The target is a helix-turn-helix protein from Oscillospiraceae, possibly one domain of a larger chain.

Target sequence: MVKILLKKVRWEKNWTVTKVSVMSGVSHSMISDIENEKAVPTINVLCAIARGLQVPVTDLFIDTNGIQGSTKTNVDQI

The binder, an antibody Fv, starts as: VH: EVQLVESGGGLIQPGGSLRLSCAASGFTFSSYDMSWVRQAPGKGLEWVSVIYDDGDIAYADSVKGRFTISRDNSKNTLYLQMSSLRAEDTAVYYCARSTSSGFQYWGQGTMVTVSS VL: DIQMTQSPFTLSASVGDRVTITCRASQSILDNLNWYQQKPGKAPKLLIYAASNLASGVPSRFSGSESGTDFTLTISSLQPEDFATYYCQQSSGNRITFGQGTKVEIK

In silico complex, binder last:
């Protein structure tokens, strides 16, 4: 189970959803849907959000059920 | 079933004011982003404004300062207050509901005609 | 604002033809690109969201693709009911822009 930490990181920076949206290029609706668990981001979307927030993408999720390498495996399996 | 019904269109003189309403049903209104999109006769679609589910608002530059979007979640109603109307505001105005998956549901539109 | 340039503006095709409509964004919009169909006197209908995902109830002859800032809507075998105007729409950030539209005329 992957848990998305976007809301936590955004709140720690005191950023609005609109600011994350403008800085990342990800739509406001997608950021809201991710935070409210209405959408699961692709890796590409999550990386775009991380760049906008100026954090490592690994700050934006945690794998609660996985083997240690599972959070990196999706990138490696292309 | 999701329904969106616009009302309040009509004929108005330049410089006048008009308020559009969009009655929503069949979904949890407060949980969705809502937009106004207009289409001048024989022309393409033009986004006008959005009010997001968190209350943030954005406007197209062509209407900023003249139009005000609002919502009343207790009445499941979206509004567009239009003022300082111009001939170029003549259009069918659509109400649309969206998520990250685009504008999935649209009303049938209400016609606004701005003419002397 | 991000500009969306659609081409062609008008296109004539026969039933059974493969039809391709292109939309170019003025800057990167990731996959924040949707396609709509609009018939005269009707509200637009969502066809494709997030560049390539088919909306519910849309026939499989419709598909979308992207390459950089170029987005393509393809109709693999044009049907008589596909006479319509098609719009791309971007939602990158908090502002929204439509392309100018492509009118598909059936011969």
């Amino acid at each position: 189970m992957v848990k998305i930490l976007l809301k936590k990181v955004r709140w720690e920076k005191n950023w609005t959803v609109t600011k994350v949206s403008v800085m990342s290029g990800v739509s406001h609706s997608m950021i809201s849907d991710i935070e409210n668990e209405k959408a699961v981001p692709t890796i590409n979307v999550l990386c775009a959000i991380a760049r906008g927030l100026q954090v490592p993408v690994t700050d934006l999720f945690i794998d609660t059920n996985g083997i240690q390498g599972s959070t990196k495996t999706n990138v490696d399996q292309i | 079933e999701v329904q969106l019904v616009e009302s309040g269109g009509g004929l108005i003189q330049p410089g006048g004011s008009l308020r559009l309403s969009c009655a929503a049903s069949g979904f949890t209104f407060s949980s969705y982003d809502m937009s106004w999109v207009r289409q001048a006769p024989g022309k393409g679609l033009e986004w006008v404004s959005v009010i997001y589910d968190d209350g943030d608002i954005a406007y197209a530059d062509s209407v900023k300062g003249r139009f005000t979007i609002s919502r009343d979640n207790s009445k499941n109603t979206l509004y567009l207050q239009m003022s300082s109307l111009r001939a170029e505001d003549t259009a069918v105005y659509y109400c649309a509901r969206s998520t990250s998956s685009g504008f999935q549901y649209w009303g049938q539109g209400t016609m606004v005609t701005v003419s002397s | 604002d991000i500009q969306m340039t659609q081409s062609p503006f008008t296109l004539s095709a026969s039933v059974g033809d493969r039809v391709t409509i292109t939309c170019r964004a003025s800057q990167s919009i990731l996959d924040n690109l949707n396609w709509y169909q609009q018939k005269p006197g009707k509200a637009p209908k969502l066809l494709i969201y997030a560049a390539s995902n088919l909306a519910s109830g849309v026939p499989s002859r419709f598909s979308g693709s992207e390459s950089g800032t170029d987005f393509t809507l393809t109709i693999s075998s044009l049907q008589p009911e596909d006479f319509a105007t098609y719009y791309c729409q971007q939602s990158s950030g908090n502002r929204i822009t439509f392309g100018q539209g492509t009118k598909v005329e059936i011969k």

The site spans helices and loops from Thr16 to Asp33, plus Lys38, Ala39 and Ala48. Binder residues are marked VH or VL, and all others are the target's; numbering is sequential along each chain. Every structure and binding effect here is computed, not measured.

## Round 1

Q: Do VH S100D and VL L30F sacrifice binding strength?

A: Yes, predicted strength falls sharply, and no reliable pose emerges. In CDR-H3, VH Ser100 hydrogen-bonds to target Asp33, which an aspartate could repel. VL Leu30 rests against Val26, so the bulkier phenylalanine may also contribute.

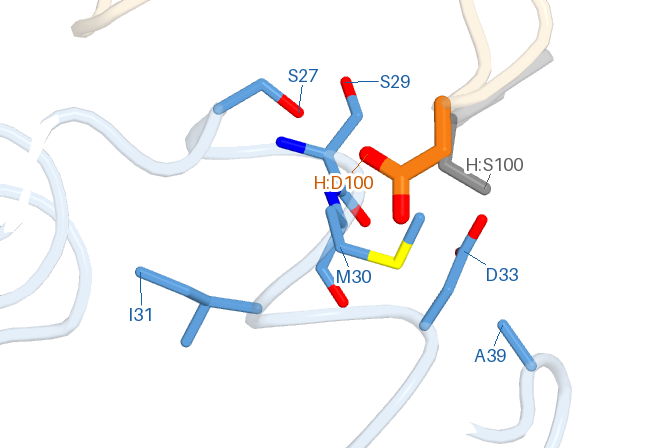
VH S100D overlaid on the earlier pose near target Ser29, Met30 and Asp33, with the old side chain gray, the new orange and the target blue. Here and below, any dashes link polar atoms that lie close in one sampled model; the text goes by what most predictions agree on, which may be fewer bonds.

## Round 2

Q: Any binding penalty from VH Y52L, VL D31S and VL S92N?

A: Yes, a large predicted penalty, and the pose is uncertain. The changes remove the VH Tyr52 ring from His28 and the VL Ser92 that bonds to Gly25's backbone. VL Asp31 only grazes Val45, making it a less likely cause.

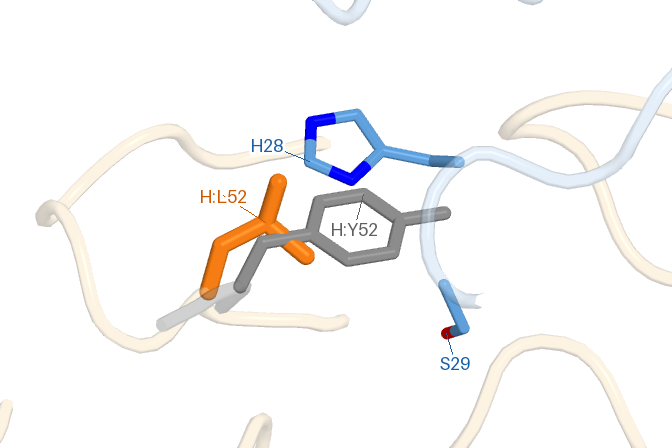
VH Y52L overlaid on the earlier pose near target His28 and Ser29.

## Round 3

Q: Does the variant with VH Y52V, VL S91G and VL S92T bind less well than the best design so far?

A: Yes, far less well in the prediction, with no dependable pose. Valine may be too short to cover His28, and threonine's branch could crowd Gly25. VL Ser91 only brushes Ser27.

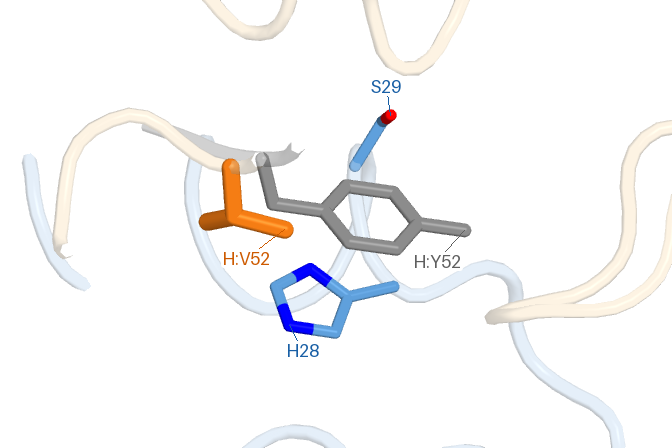
VH Y52V overlaid on the earlier pose beside target His28 and Ser29.

## Round 4

Q: Are VH D56E and VH T99N bad news for binding?

A: No, good news: predicted binding rises, and both are carried forward. In CDR-H2, VH Asp56 hydrogen-bonds to Thr18. The longer glutamate keeps that bond, reaches Thr18's backbone and packs against Thr18 and His28, although VL Gly93 loses its bond to Ser21. VH position 99 stays marginal, so the added reach is the likelier cause.

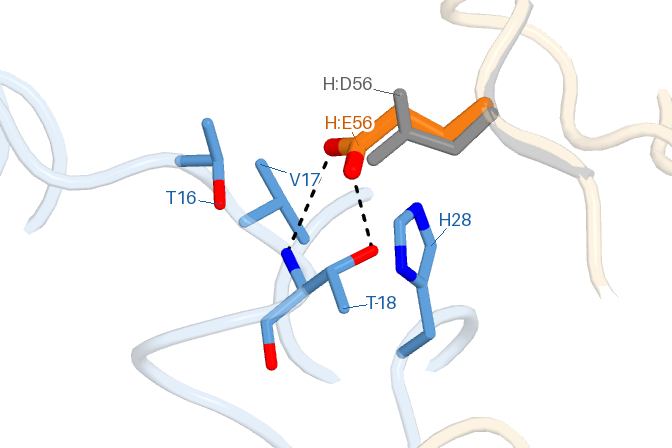
VH D56E with target Thr16, Val17, Thr18 and His28.

## Round 5

Q: Can VH Y52W, VH S100D and VL G93A be regarded as beneficial?

A: No, they are predicted to be highly detrimental, leaving the pose unresolved. They enlarge the ring facing His28, put an acid near target Asp33, and add a methyl where VL Gly93 pairs with the backbone of Gly25 and His28. Any could be responsible.

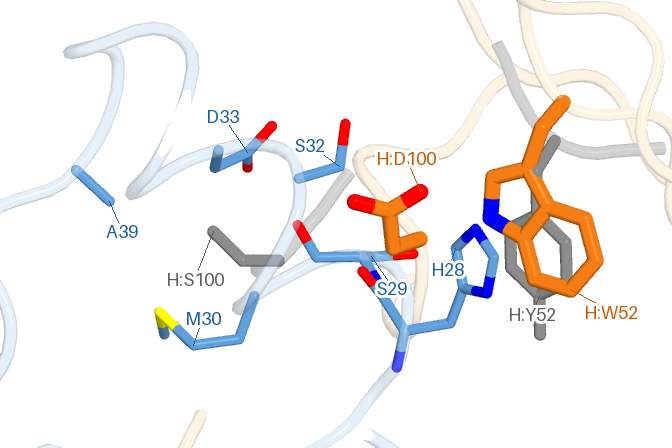
VH S100D and Y52W overlaid on the earlier pose near target His28, Ser29 and Asp33.

## Round 6

Q: VL D31S, N32Q and G93N: keep or toss?

A: Keep all three; predicted binding improves. In CDR-L1, VL Asn32 bonds to Gly25's backbone, while the longer glutamine also reaches Ser27's backbone and packs against Val26. VL Asn93 gives up the glycine's backbone pairing, but VL Asn94 shifts from Thr18 to Ser21 and His28, and VL Leu30 gains Ala48. VL position 31 has no lasting contact either way.

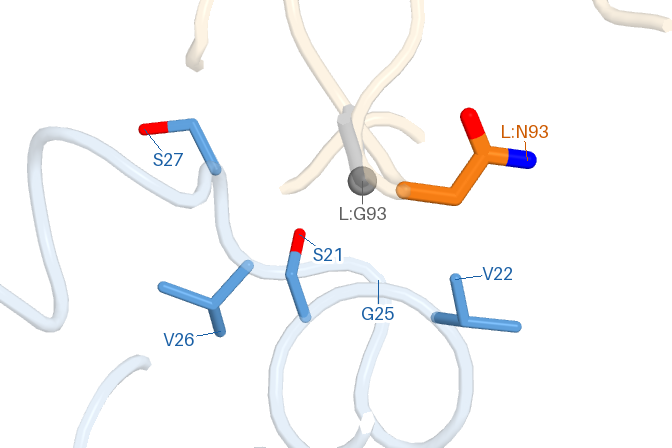
VL G93N with target Ser21, Val22, Gly25 and Val26.

## Round 7

Q: Do VH D33G and VH E56L cost binding strength?

A: Yes, heavily in the prediction, and no trustworthy pose remains. VH Asp33 hydrogen-bonds to Ser29, and VH Glu56 to Thr18 and the Val17 and Thr18 backbone. Neither replacement has a side chain able to do so.

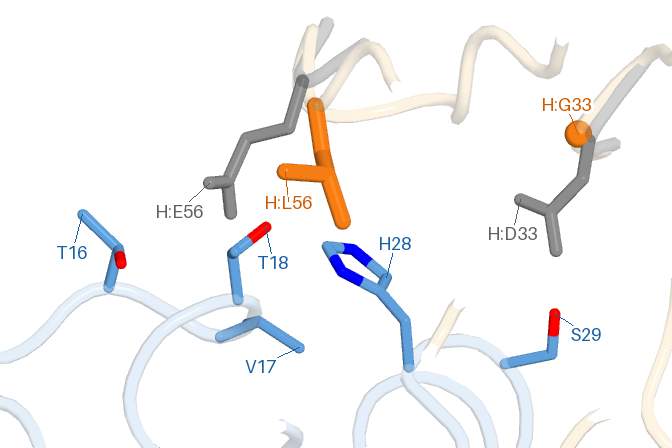
VH E56L and D33G overlaid on the earlier pose near target Val17, Thr18 and Ser29.

## Round 8

Q: Any penalty from VL L30F and VL N93A?

A: Yes, a predicted penalty. VL Phe30 keeps Ala48 but trades Val26 for Gly25, perhaps because a flat ring fits less well than leucine. VL Ala93 gains a backbone bond to Gly25, yet the pair still falls short.

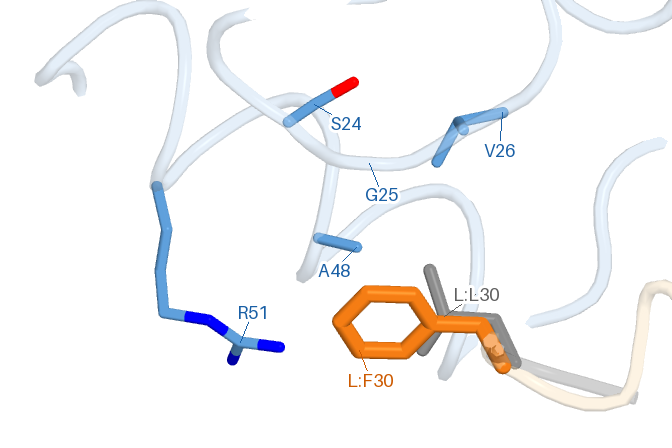
VL L30F with target Gly25, Val26 and Ala48.

## Round 9

Q: Does the VL Q32N variant bind less well than the best design so far?

A: Yes, less well, as computed. Asparagine keeps the Gly25 bond but loses Ser27 and Val26, while VL Leu30 leaves Ala48 and VL Asn94 stops packing against Ser21. This lone reversal supports glutamine's share in round 6, probably through its extra length.

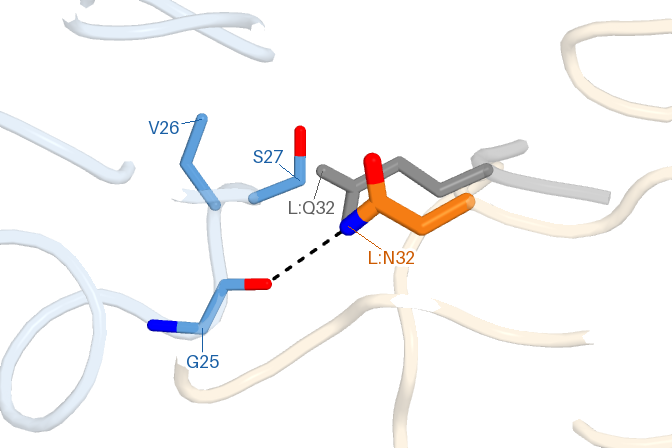
VL Q32N with target Gly25, Val26 and Ser27.

## Round 10

Q: Are VH S31N, VH D54S and VL L30S bad news for binding?

A: Yes, predicted binding suffers badly, with the pose in doubt. Serines replace both VH Asp54, which hydrogen-bonds to His28, and VL Leu30, which covers Val26 and Ala48. VH Ser31 binds Lys38 through its backbone, so that swap may matter less.

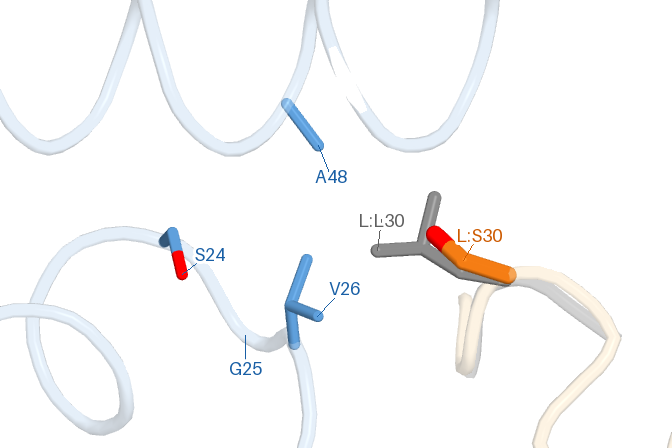
VL L30S with target Gly25, Val26 and Ala48.

## Round 11

Q: Can VH Y52A and VH D54Y be considered helpful?

A: No, they are predicted to be very harmful, and no convincing pose appears. Both alter partners of His28, removing a packing ring and a hydrogen-bonding carboxylate. A tyrosine two positions along apparently cannot compensate.

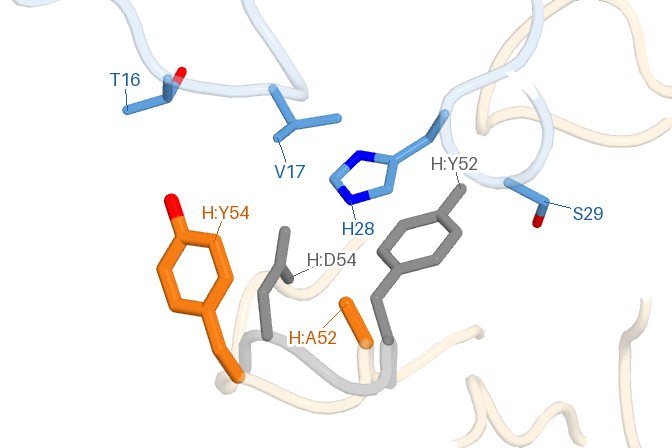
VH D54Y and Y52A overlaid on the earlier pose near target Val17, His28 and Ser29.

## Round 12

Q: VH E56L and VH S100Y: keep or toss?

A: Toss; predicted binding is far worse and the pose unreliable. Leucine cannot reproduce the glutamate's bonds to Val17 and Thr18, and tyrosine puts a large ring where a small hydroxyl meets target Asp33.

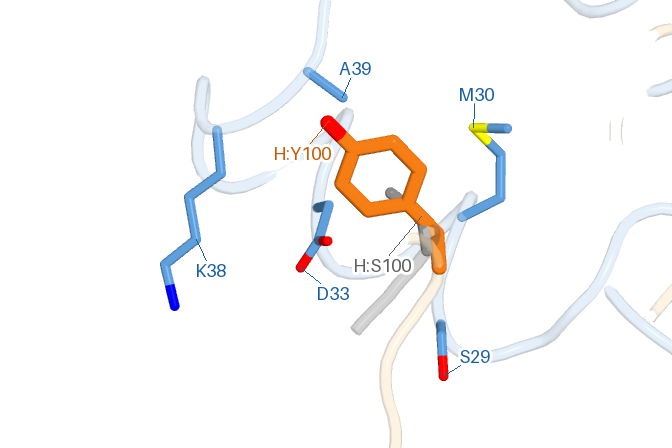
VH S100Y with target Ser29, Met30 and Asp33.

## Round 13

Q: Does VH S100Y alone sacrifice binding strength?

A: Yes, predicted strength drops. Tyrosine adds packing against Ala39 and keeps its backbone bond to target Asp33, but loses the side-chain bond. VL contacts with Ala48 and Ser21 also slip, and VH Asp53 sits near the like-charged target Asp33. The milder loss suggests that VH E56L adds its own cost in round 12.

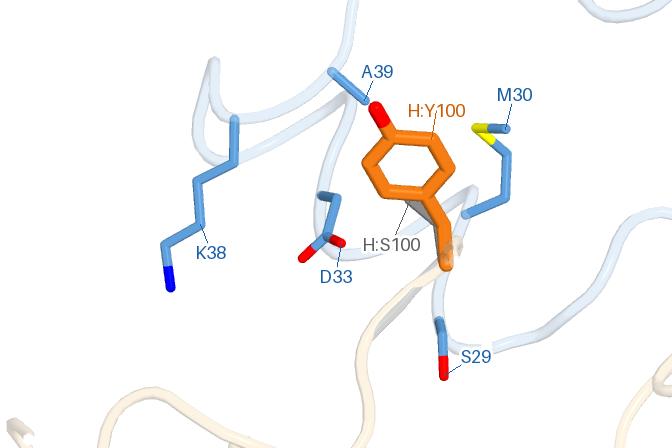
VH S100Y with target Met30, Asp33 and Ala39.

## Round 14

Q: Any binding penalty from VH D53V?

A: None; it brings a predicted bonus and is carried forward. Valine gives up the aspartate's hydrogen bond to Ser32 and only skims that residue, while VL Asn94 regains Thr18. Removing an acid near target Asp33 may help, though that close approach appears only in some models, so the explanation is tentative.

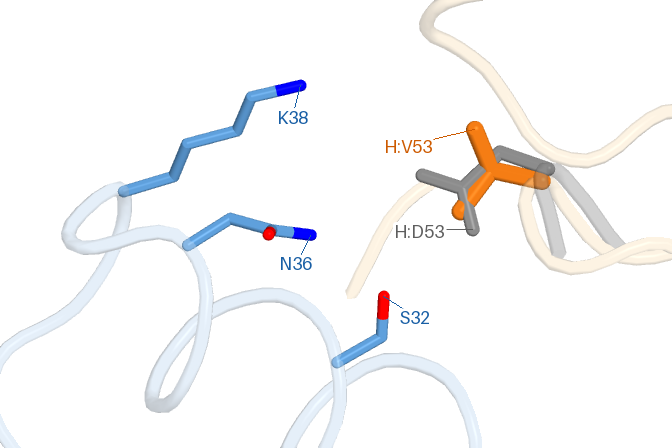
VH D53V with target Ser32, Asn36 and Lys38.

## Round 15

Q: Does the variant with VH Y52W and VL S92L bind less well than the best design so far?

A: Yes, far less well by prediction. VH Trp52 keeps His28 and adds a bond to Ser29. VL Leu92 merely packs against Gly25, losing the serine's bond to its backbone, and VL Asn94 leaves Thr18. That lost bond may matter, but neither change is isolated.

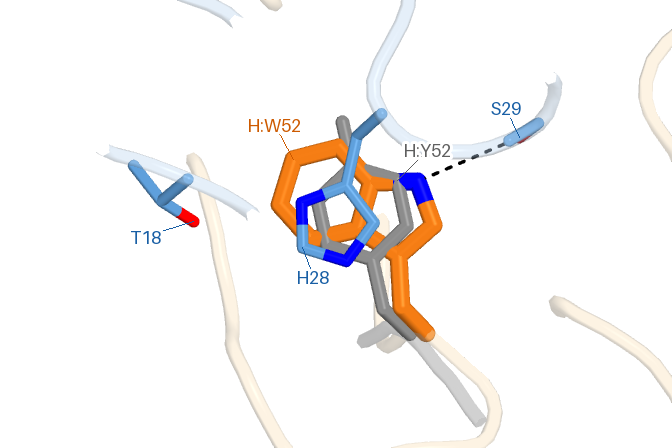
VH Y52W with target Thr18, His28 and Ser29.

## Round 16

Q: Are VH E56D, VH S100Y and VL L30I bad news for binding?

A: Yes, predicted binding suffers. The shorter VH Asp56 loses the backbone of Val17 and Thr18, VH Tyr100 again lacks the side-chain bond to target Asp33, and VL Ile30 loses Val26 and Ala48. New VL Asn93 bonds to Ser21 and His28 apparently do not compensate.

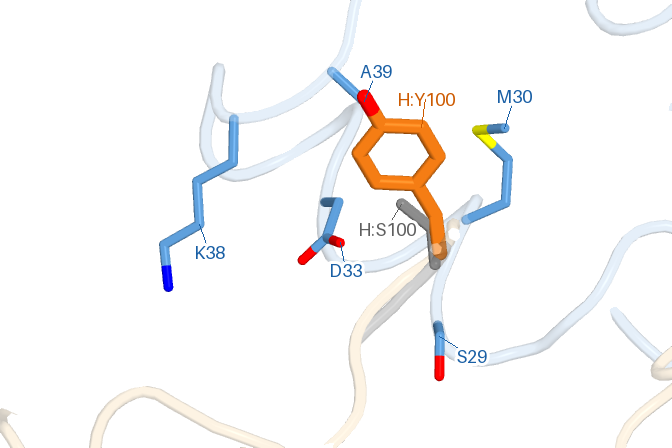
VH S100Y with target Ser29, Met30, Asp33 and Ala39.

## Round 17

Q: Can VL L30I and VL S91V be regarded as beneficial?

A: No, they are predicted to make little difference and are not kept. VL Ile30 trades Val26 and Ala48 for Val45, and VL position 91 still only brushes Ser27. VL Asn94 loses Thr18 and His28, so the contacts do not fully explain the tie.

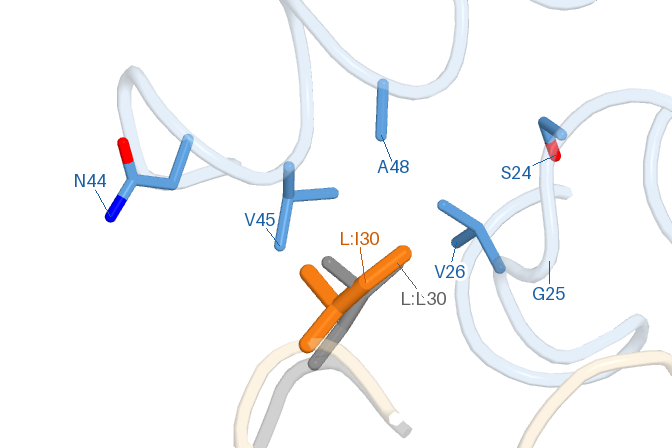
VL L30I with target Gly25, Val26, Val45 and Ala48.

## What the predictions favor

The best design is that of round 14, carrying VH D53V, D56E and T99N and VL D31S, N32Q and G93N. It is predicted to bind far better than the start, with moderate confidence in its interface.

Final sequence: VH: EVQLVESGGGLIQPGGSLRLSCAASGFTFSSYDMSWVRQAPGKGLEWVSVIYVDGEIAYADSVKGRFTISRDNSKNTLYLQMSSLRAEDTAVYYCARSNSSGFQYWGQGTMVTVSS VL: DIQMTQSPFTLSASVGDRVTITCRASQSILSQLNWYQQKPGKAPKLLIYAASNLASGVPSRFSGSESGTDFTLTISSLQPEDFATYYCQQSSNNRITFGQGTKVEIK

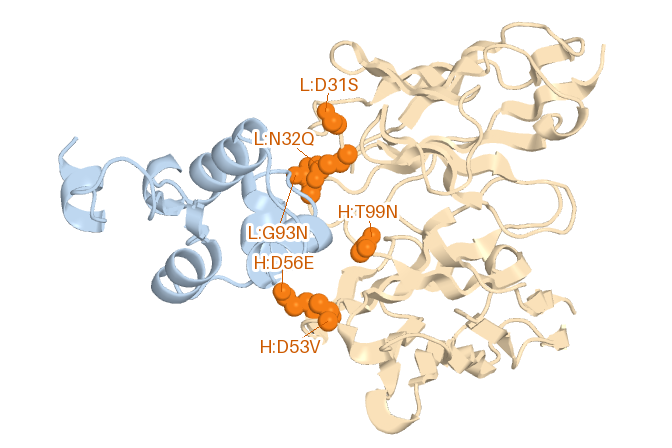
The final complex, with the target pale blue, the binder pale orange and the changed side chains as orange spheres.

The predictions favor polar side chains long enough to reach the target's backbone: VH Glu56 at Val17 and Thr18, and VL Gln32 at Gly25 and Ser27. Small hydroxyls appear to suit VH 100, facing target Asp33, and VL 92, facing Gly25. VL 30 seems to prefer an aliphatic side chain, and VH 53 favors valine over aspartate.

Target His28 is held by the VH Tyr52 ring and by hydrogen bonds from VH Asp54 and VL Asn94, while VH Asp33 holds Ser29. These look worth preserving, though none is tested alone. The predictions argue against acids near target Asp33, a bulky ring at VH 100, shortening VH 56 or VL 32, and making VH 56 or VL 92 hydrophobic.